Changes to an antibody Fv against a Kazal-like domain-containing protein from Bacteroidota

Target sequence: MNTLYKYLLFSIIVFIGCSENDSDEVCKGPTMEMPCTKEYRPVCGCDGVTYSNDCVAKSEGIINWTEGVCSN

Starting heavy (HC) and light (LC) variable domains, each numbered sequentially: VH: EVQLEESGPELVRPGTSVKISCKASGYTVTNYWMGWVKQRPGHGFEWIGDILPGIGDTTNNEKFRGKAILTADTSSSTAYMQLSSLTSEDSAVYFCARIPQSTNAMDYWGQGTSVTVSS VL: DIVLTQAAFSNPVTLGASASISCRSSKSLVHSALGNLLYWYLQKPGQSPQLLIYQASNRFSGAPDRFSGSGSGTDFTLRISRVEAEDVGVYYCAQTLFLKYTFGGGTKLEIK

Folding the sequences together gives this model.
Amino acid sequence: MNTLYKYLLFSIIVFIGCSENDSDEVCKGPTMEMPCTKEYRPVCGCDGVTYSNDCVAKSEGIINWTEGVCSN
Amino acid sequence: EVQLEESGPELVRPGTSVKISCKASGYTVTNYWMGWVKQRPGHGFEWIGDILPGIGDTTNNEKFRGKAILTADTSSSTAYMQLSSLTSEDSAVYFCARIPQSTNAMDYWGQGTSVTVSS
Amino acid sequence: DIVLTQAAFSNPVTLGASASISCRSSKSLVHSALGNLLYWYLQKPGQSPQLLIYQASNRFSGAPDRFSGSGSGTDFTLRISRVEAEDVGVYYCAQTLFLKYTFGGGTKLEIK
């Protein structure tokens, strides 16, 4: 069994897998109806917009957020 | 006790603007949403939108987009609604109401502000 | 938009009798975590609305204990035991599913 061939295949697979997390992924998808409360627990969406809570962000189609208001 | 006191009646001309105030007392205004509701005979109640004072975040009915703008001033414990480009369809009684974050209920209401748009 | 349907008038009742007011929703109001997002308000003549019932069956602390709410999904009922003269007014159901408020057309309580 050729050790060099194993390392080349492993390196190619790992590199291909990393490219699946492309930074071109759309932050904002379609909006959706979600039953949300009016709880204020703000999140910063991947679009740089502050939402009143994670349910509201998700209803606006935001796929990723961090807790808290967006930085200036 | 919780009280919401709205500004007095308005008689205004078509095409103008009006700003209604809602002064809150008896609770911490930044902890509750302030909602706004329109009531006309034959049309029931229509929700306009809500604001969270201090933060300034709003939830708005798209039917009132471009018609109503919600603001608040925490230093005076007062929420405001400005209605623009007034027509006879805007003649109504407008209520403010407090909305707890956990229940979504309108638990305390202002006395209502009558707006009459006449030529 | 979610439509709430109410009859414009209740069946007339005598003082001290029970009354029931119905509200039908065009969509289910069940939330998996919050229950049924339906609310009852009373507007007495010349007054602002007052909250009676929140989330279908919870009585607001300012409401008399003769008011109760029931129902689930699309069909809801407000019940008034021992109707009093001060209960005269228009009863509105409202919903807040999806953070959009809509109101029923209101039911006027008639006393015989």

All structures and binding effects here are computed estimates that experiments would need to confirm.

Round 1. The changes were HC T59W/N104T. T59, in CDR-H2, had hydrogen-bonded to target K38, while N104, in CDR-H3, had packed against K38 and bonded to its backbone. The variant was predicted to be about as good a binder as the starting design, which remained the working design. W59 reached target V56 and T104 still lay against K38, but neither kept its hydrogen bond. LC L99 gained a backbone bond to K38, and HC D50 lost its packing there. The gains may have offset the losses.

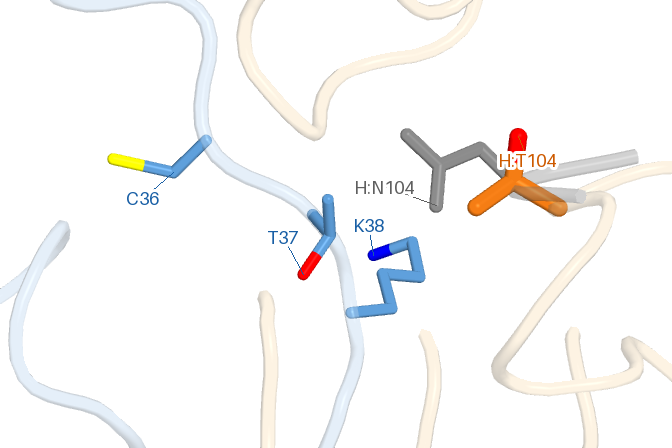
HC N104T beside target C36, T37 and K38, with the old side chain gray, the new one orange and the target's residues blue. Only one of the repeated predictions is pictured each time, with dashes for its possible hydrogen bonds; the text counts only contacts that most of the models share.

Round 2. LC H31D/F98H altered CDR-L1 and CDR-L3. H31 had rested on target P35 and hydrogen-bonded to its backbone, and F98 had covered target E33, M34 and P35. Judged against the working design, the variant's predicted hold on the target was looser, and it was dropped. Its placement was too uncertain to assign contacts. More polar side chains may have suited the greasy methionine and proline poorly, though neither change was tested alone.

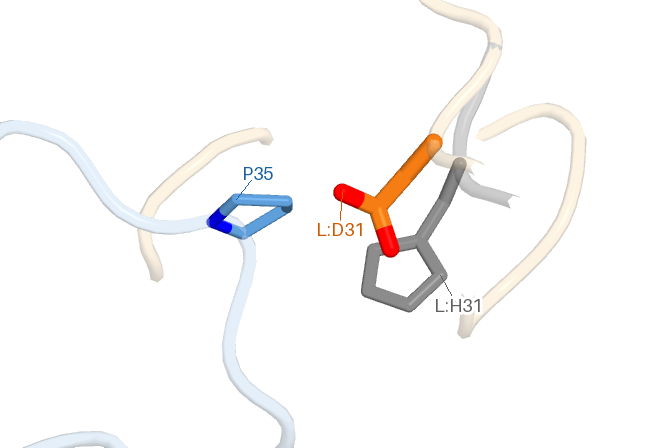
LC H31D near target P35, with the variant laid onto the earlier design's pose.

Round 3. HC Q101L replaced a CDR-H3 glutamine that had lain along target K38, E39 and Y40, pairing backbones with E39 and hydrogen-bonding to the backbone of Y40. The variant probably bound worse, according to the prediction, and Q101 stayed. No reliable binding arrangement emerged. Leucine has no side-chain hydrogen-bonding groups and was presumably a poor partner for this stretch of exposed backbone.

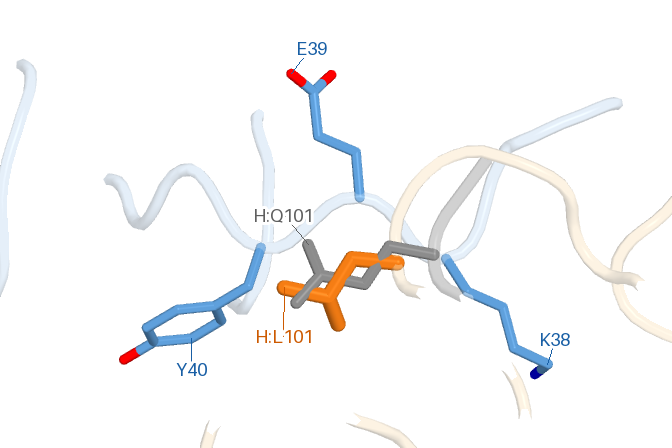
HC Q101L with target K38, E39 and Y40.

Round 4. HC W33D/LC Y101A removed two aromatic rings. W33, in CDR-H1, had packed against target K38 and bonded to its backbone, whereas Y101, in CDR-L3, had only grazed that lysine. Predicted affinity diminished relative to the working design, so the pair was set aside. The complex could not be modelled with confidence. Aspartate could complement the lysine's charge but could not cover its hydrocarbon stem as a ring does, a plausible but unisolated cause.

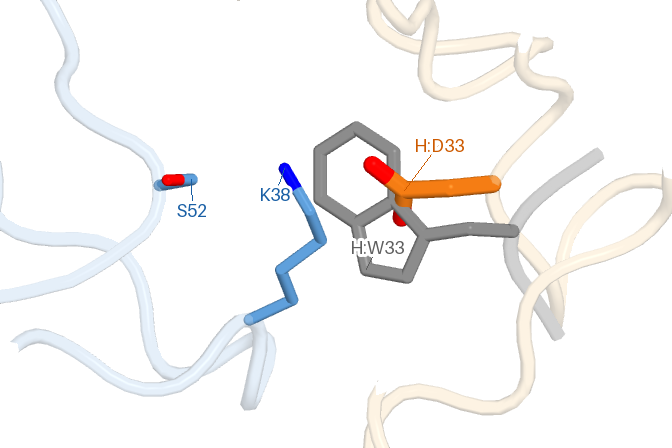
HC W33D with target K38 and S52.

Round 5. LC L97M changed a CDR-L3 leucine that had packed against target P35. It left predicted binding essentially unchanged and was not adopted. Methionine made the same contact, while HC Q101 lost its packing on target Y40. A flexible hydrophobic side chain of similar size apparently served the proline about as well.

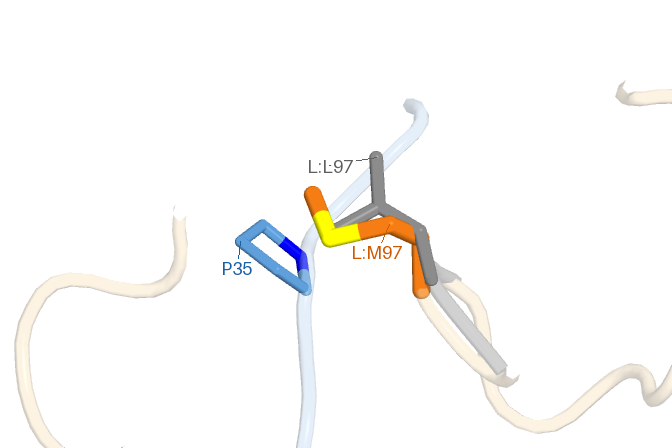
LC L97M beside target P35.

Round 6. LC S32P/T96Y changed residues in CDR-L1 and CDR-L3, neither of which had been in steady contact with the target. The variant's predicted affinity came out ahead, and it became the working design. P32 settled against target P35 and Y96 against target K38, although LC L99 lost contact with target T37. Both new rings offered nonpolar surface to residues the antibody already held, which likely extended the fit. This round could not divide the credit between them.

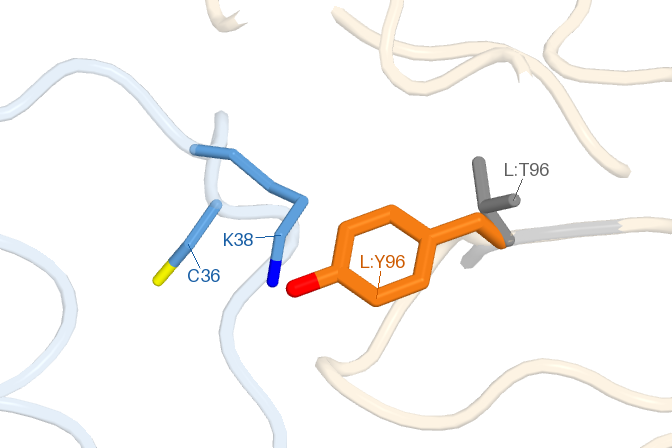
LC T96Y with target C36 and K38.

Round 7. HC W33F/I99V shrank two side chains that had packed against target K38. W33 had also bonded to the lysine's backbone and, in this working design, touched target S52; I99 sat in CDR-H3. The variant was a worse predicted binder and was discarded. Its position on the target was uncertain. Trimming both residues may have left the lysine too loosely enclosed, and phenylalanine lacks tryptophan's hydrogen-bond donor.

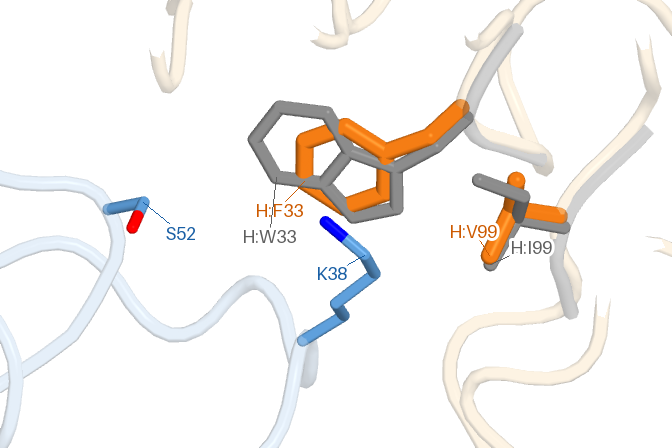
HC W33F/I99V with target K38 and S52.

Round 8. HC G54A/S102T added a methyl group each to CDR-H2 and CDR-H3, at positions that had made no lasting target contact. The modelled hold on the target was neither firmer nor looser, and the working design stood. Neither new residue engaged the target, so the extra bulk probably had nothing to act on.

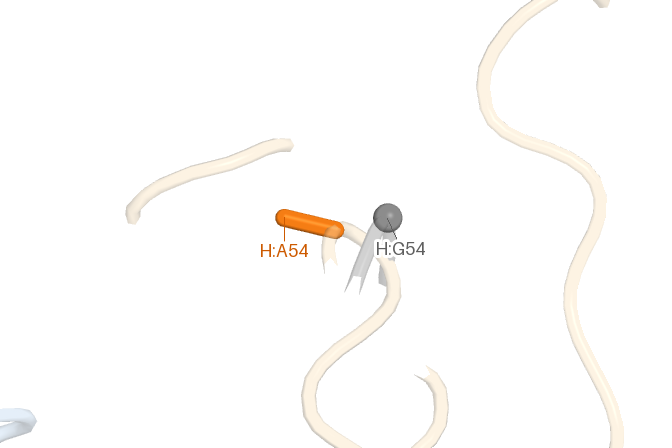
HC G54A, with no target residue close enough to be drawn.

Round 9. The changes were HC D57E/LC Y101A. D57, in CDR-H2, had only brushed target S52, and Y101 had been similarly marginal at target K38. The prediction was that the variant probably bound better, and both changes were carried forward. E57 still only skimmed S52, and A101 had no steady contact. The gains lay elsewhere: HC T59 hydrogen-bonded to K38, HC Q101 paired backbones with it, and HC N104 bonded to the backbone of target C36, while HC I99 lost its packing on K38. The effect seemed indirect, perhaps a resettling of the target loop. The tolerance of Y101A here also pointed toward W33D as the trouble in round 4.

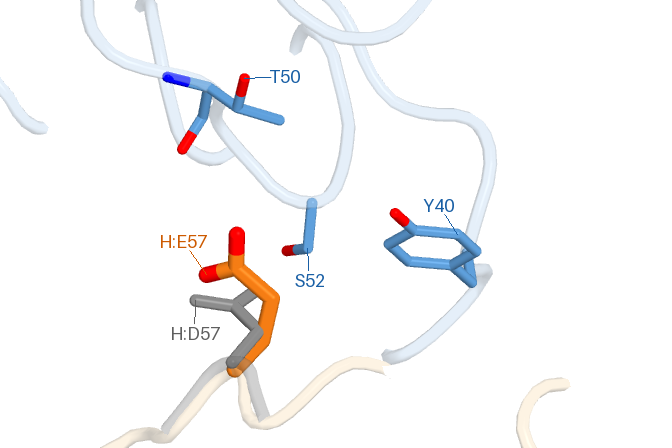
HC D57E with target Y40, T50 and S52.

Round 10. HC W33F was made alone, replacing the tryptophan that had packed against target K38 and bonded to its backbone. Computed affinity diminished, and W33 was retained. Phenylalanine kept the packing but not the hydrogen bond. HC E57 gained contact with target Y40, while LC L34 and LC L99 lost theirs with target T37 and C36, respectively. In this background, the missing bond apparently went without adequate compensation.

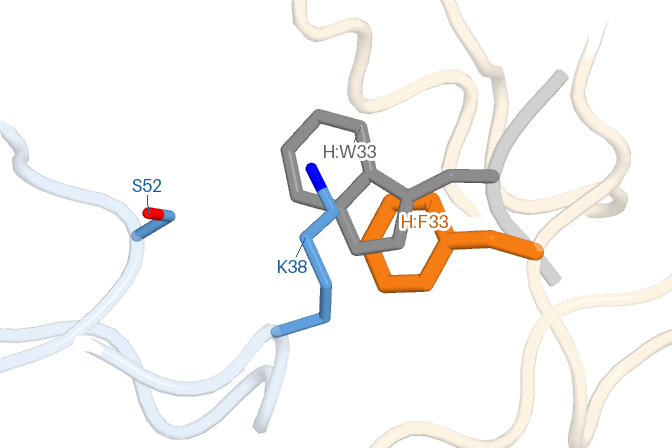
HC W33F with target K38 and S52.

Round 11. HC L52A/LC L97Y changed both chains. L52, in CDR-H2, had leaned on target Y40, and L97 had packed against target P35 while pairing backbones with target C36. The pair greatly weakened predicted binding and was rejected. A52 no longer reached Y40. Y97 still touched P35 but lost the backbone bond, and LC H31 and LC P32 lost packing on target T37 and P35, respectively. Alanine was probably too short, and tyrosine may have crowded its neighbours; their separate costs were unknown.

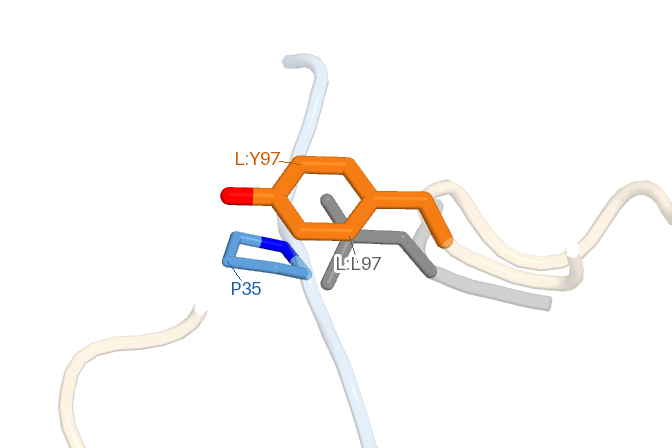
LC L97Y beside target P35.

Round 12. HC L52N/N104S replaced the leucine on target Y40 and the asparagine that had packed against target T37 and K38 and bonded to the backbone of target C36 and K38. Predicted affinity came out far behind, so neither change was kept. Both new residues made only glancing contact. The backbone pairings of HC Q101 with K38 and LC L97 with C36 disappeared, as did LC P32's contact with target P35, although HC E57 gained a bond to the backbone of target S52. Serine likely lacked the reach to bridge the loop, and this second large decline involving L52 suggested that Y40 needed a substantial hydrophobic partner.

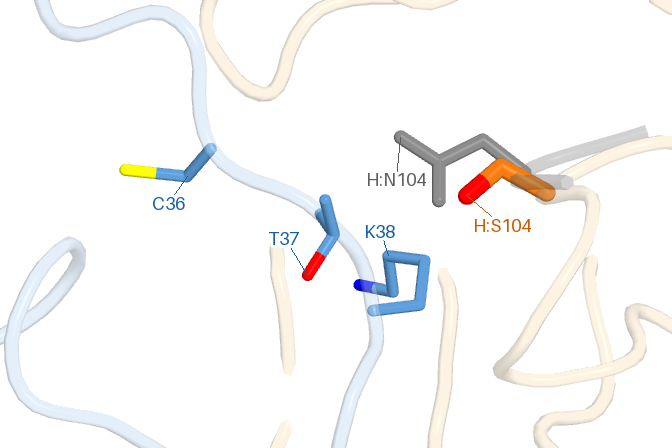
HC N104S with target C36, T37 and K38.

Round 13. LC F98M/L99I changed adjacent CDR-L3 residues. F98 had spanned target E33, M34 and P35, and L99 had touched target C36 and V56. The variant was modelled as a worse binder than the working design and went no further. M98 lost P35, I99 lost C36, and LC H31 no longer bonded to the backbone of P35, though HC E57 picked up target Y40. Both replacements were hydrophobic, so shape was the likelier problem.

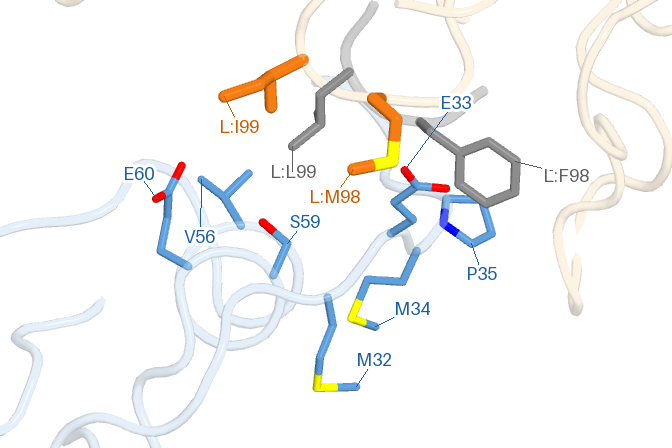
LC F98M/L99I with target M32, E33, M34, P35, V56, S59 and E60.

Round 14. LC Y96T restored the starting threonine in place of the tyrosine, which by then both packed against and hydrogen-bonded to target K38. The predicted hold was looser, and Y96 stayed. Threonine made no steady contact. LC L99 gained packing on target T37 and K38, but HC Q101 lost its backbone pairing with K38 and target E39, and HC N104 its bond to target C36. This isolated a contribution from Y96, which seemed to position the lysine's loop for the HC to grip.

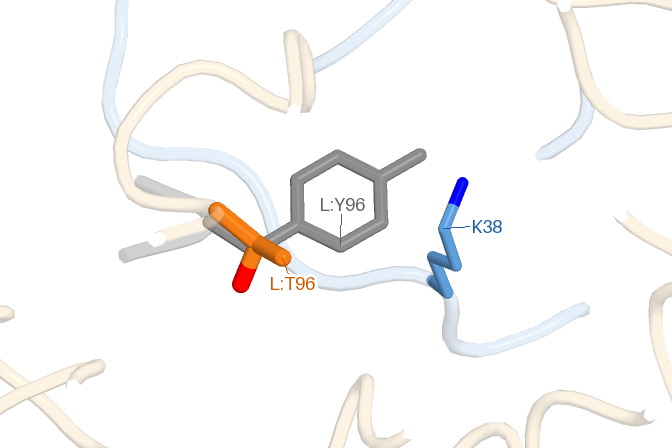
LC Y96T beside target K38.

Round 15. The changes were HC Q101E/LC K27R. Q101 had packed along target K38, E39 and Y40 and bonded to their backbone, and K27, in CDR-L1, had formed a salt bridge with target E33. By the computed estimate, the variant probably bound worse, and it was not kept. Both replacements preserved those contacts, and only HC N104's packing on K38 was lost. The contacts explained little, though a new negative charge beside E39 may have been unfavorable.

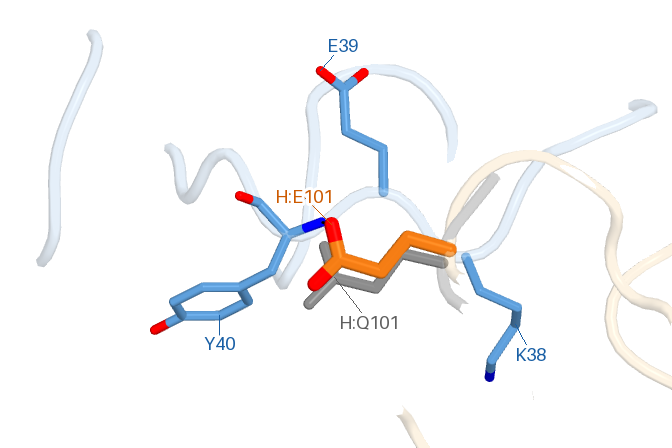
HC Q101E with target K38, E39 and Y40.

Round 16. LC L97I exchanged leucine for its isomer at the position that had packed against target P35 and paired backbones with target C36. Predicted affinity improved, and the variant became the working design. Isoleucine kept both interactions, while LC H31 lost its packing on target T37. The contacts did not account for the gain. Branching close to the main chain may have steadied the backbone pairing in a way that leucine, methionine and tyrosine did not.

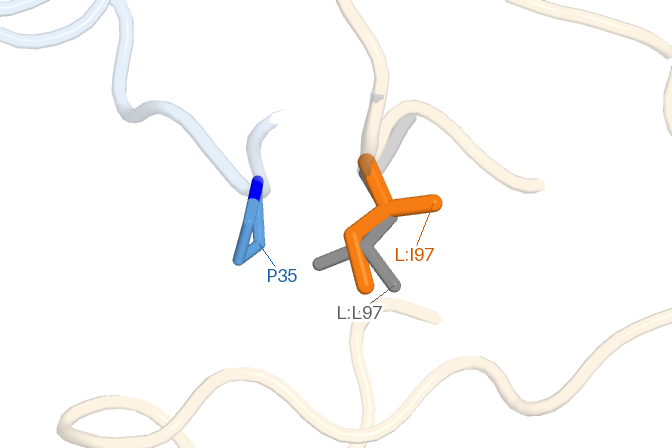
LC L97I beside target P35.

Round 17. HC W33F/P100A changed CDR-H1 and CDR-H3. W33 had packed against target K38 and S52 and bonded to the K38 backbone, while P100 had only grazed K38. The pair strengthened predicted binding and was adopted. F33 kept the packing without the bond, and A100 remained peripheral. HC I55 gained packing on target T50 and S52, and HC E57 bonded to the S52 backbone. HC Q101 lost its packing on K38 and its bond to target Y40, and LC L99 left target V56. Since W33F alone had fared worse in round 10, its value apparently depended on context. Removing the proline may have let the HC resettle toward the target's strand, but P100A was never tested alone, and LC L97I had also arrived since then.

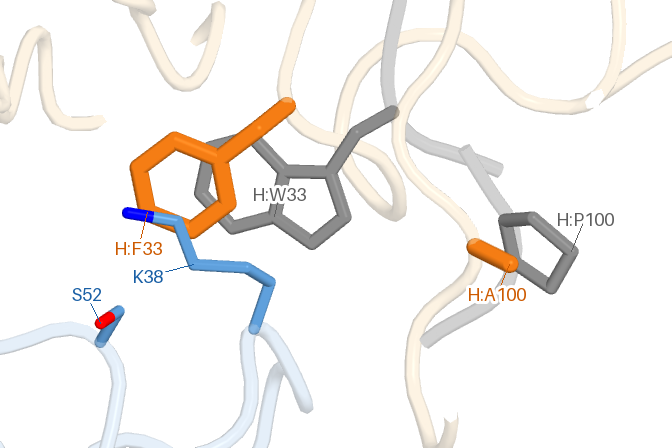
HC W33F/P100A with target K38 and S52.

The best design overall carried HC W33F/D57E/P100A and LC S32P/T96Y/L97I/Y101A. It was predicted to bind far better than the starting design, with a confidently modelled interface.

Final sequence: VH: EVQLEESGPELVRPGTSVKISCKASGYTVTNYFMGWVKQRPGHGFEWIGDILPGIGETTNNEKFRGKAILTADTSSSTAYMQLSSLTSEDSAVYFCARIAQSTNAMDYWGQGTSVTVSS VL: DIVLTQAAFSNPVTLGASASISCRSSKSLVHPALGNLLYWYLQKPGQSPQLLIYQASNRFSGAPDRFSGSGSGTDFTLRISRVEAEDVGVYYCAQYIFLKATFGGGTKLEIK

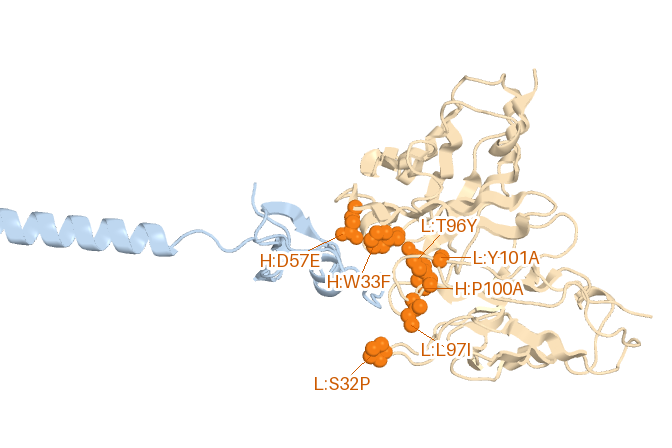
The whole final complex, with the target pale blue, the binder pale orange and side chains that differ from the start as orange spheres.

The predictions favored a binder that gripped the target's loop from E33 to Y40, centred on K38. That lysine called for aromatic and aliphatic cover from HC F33, HC I99 and LC Y96, a negative charge from HC D50, and hydroxyl partners in HC T59 and LC Y96. The loop's backbone was held by HC Q101, HC N104, LC H31 and LC I97, with neutral amide side chains favored at the two HC positions.

Target M34 and P35 suited the ring of LC F98, with LC P32 and I97 also against the proline and LC L99 on neighbouring target C36. Target E33 paired with a positive charge at LC 27. On the other side, target Y40 suited the hydrophobic HC L52, while HC I55 covered target T50 and S52 and HC E57 hydrogen-bonded to the serine.

The predictions argued against shortening HC L52 or N104, putting acidic residues at HC 33, HC 101 or LC 31, placing a bulky ring at LC 97, and removing the rings at LC 96 or 98, although most of this evidence came from paired changes. Phenylalanine at HC 33 was favored only in the design that also carried HC A100 and LC I97.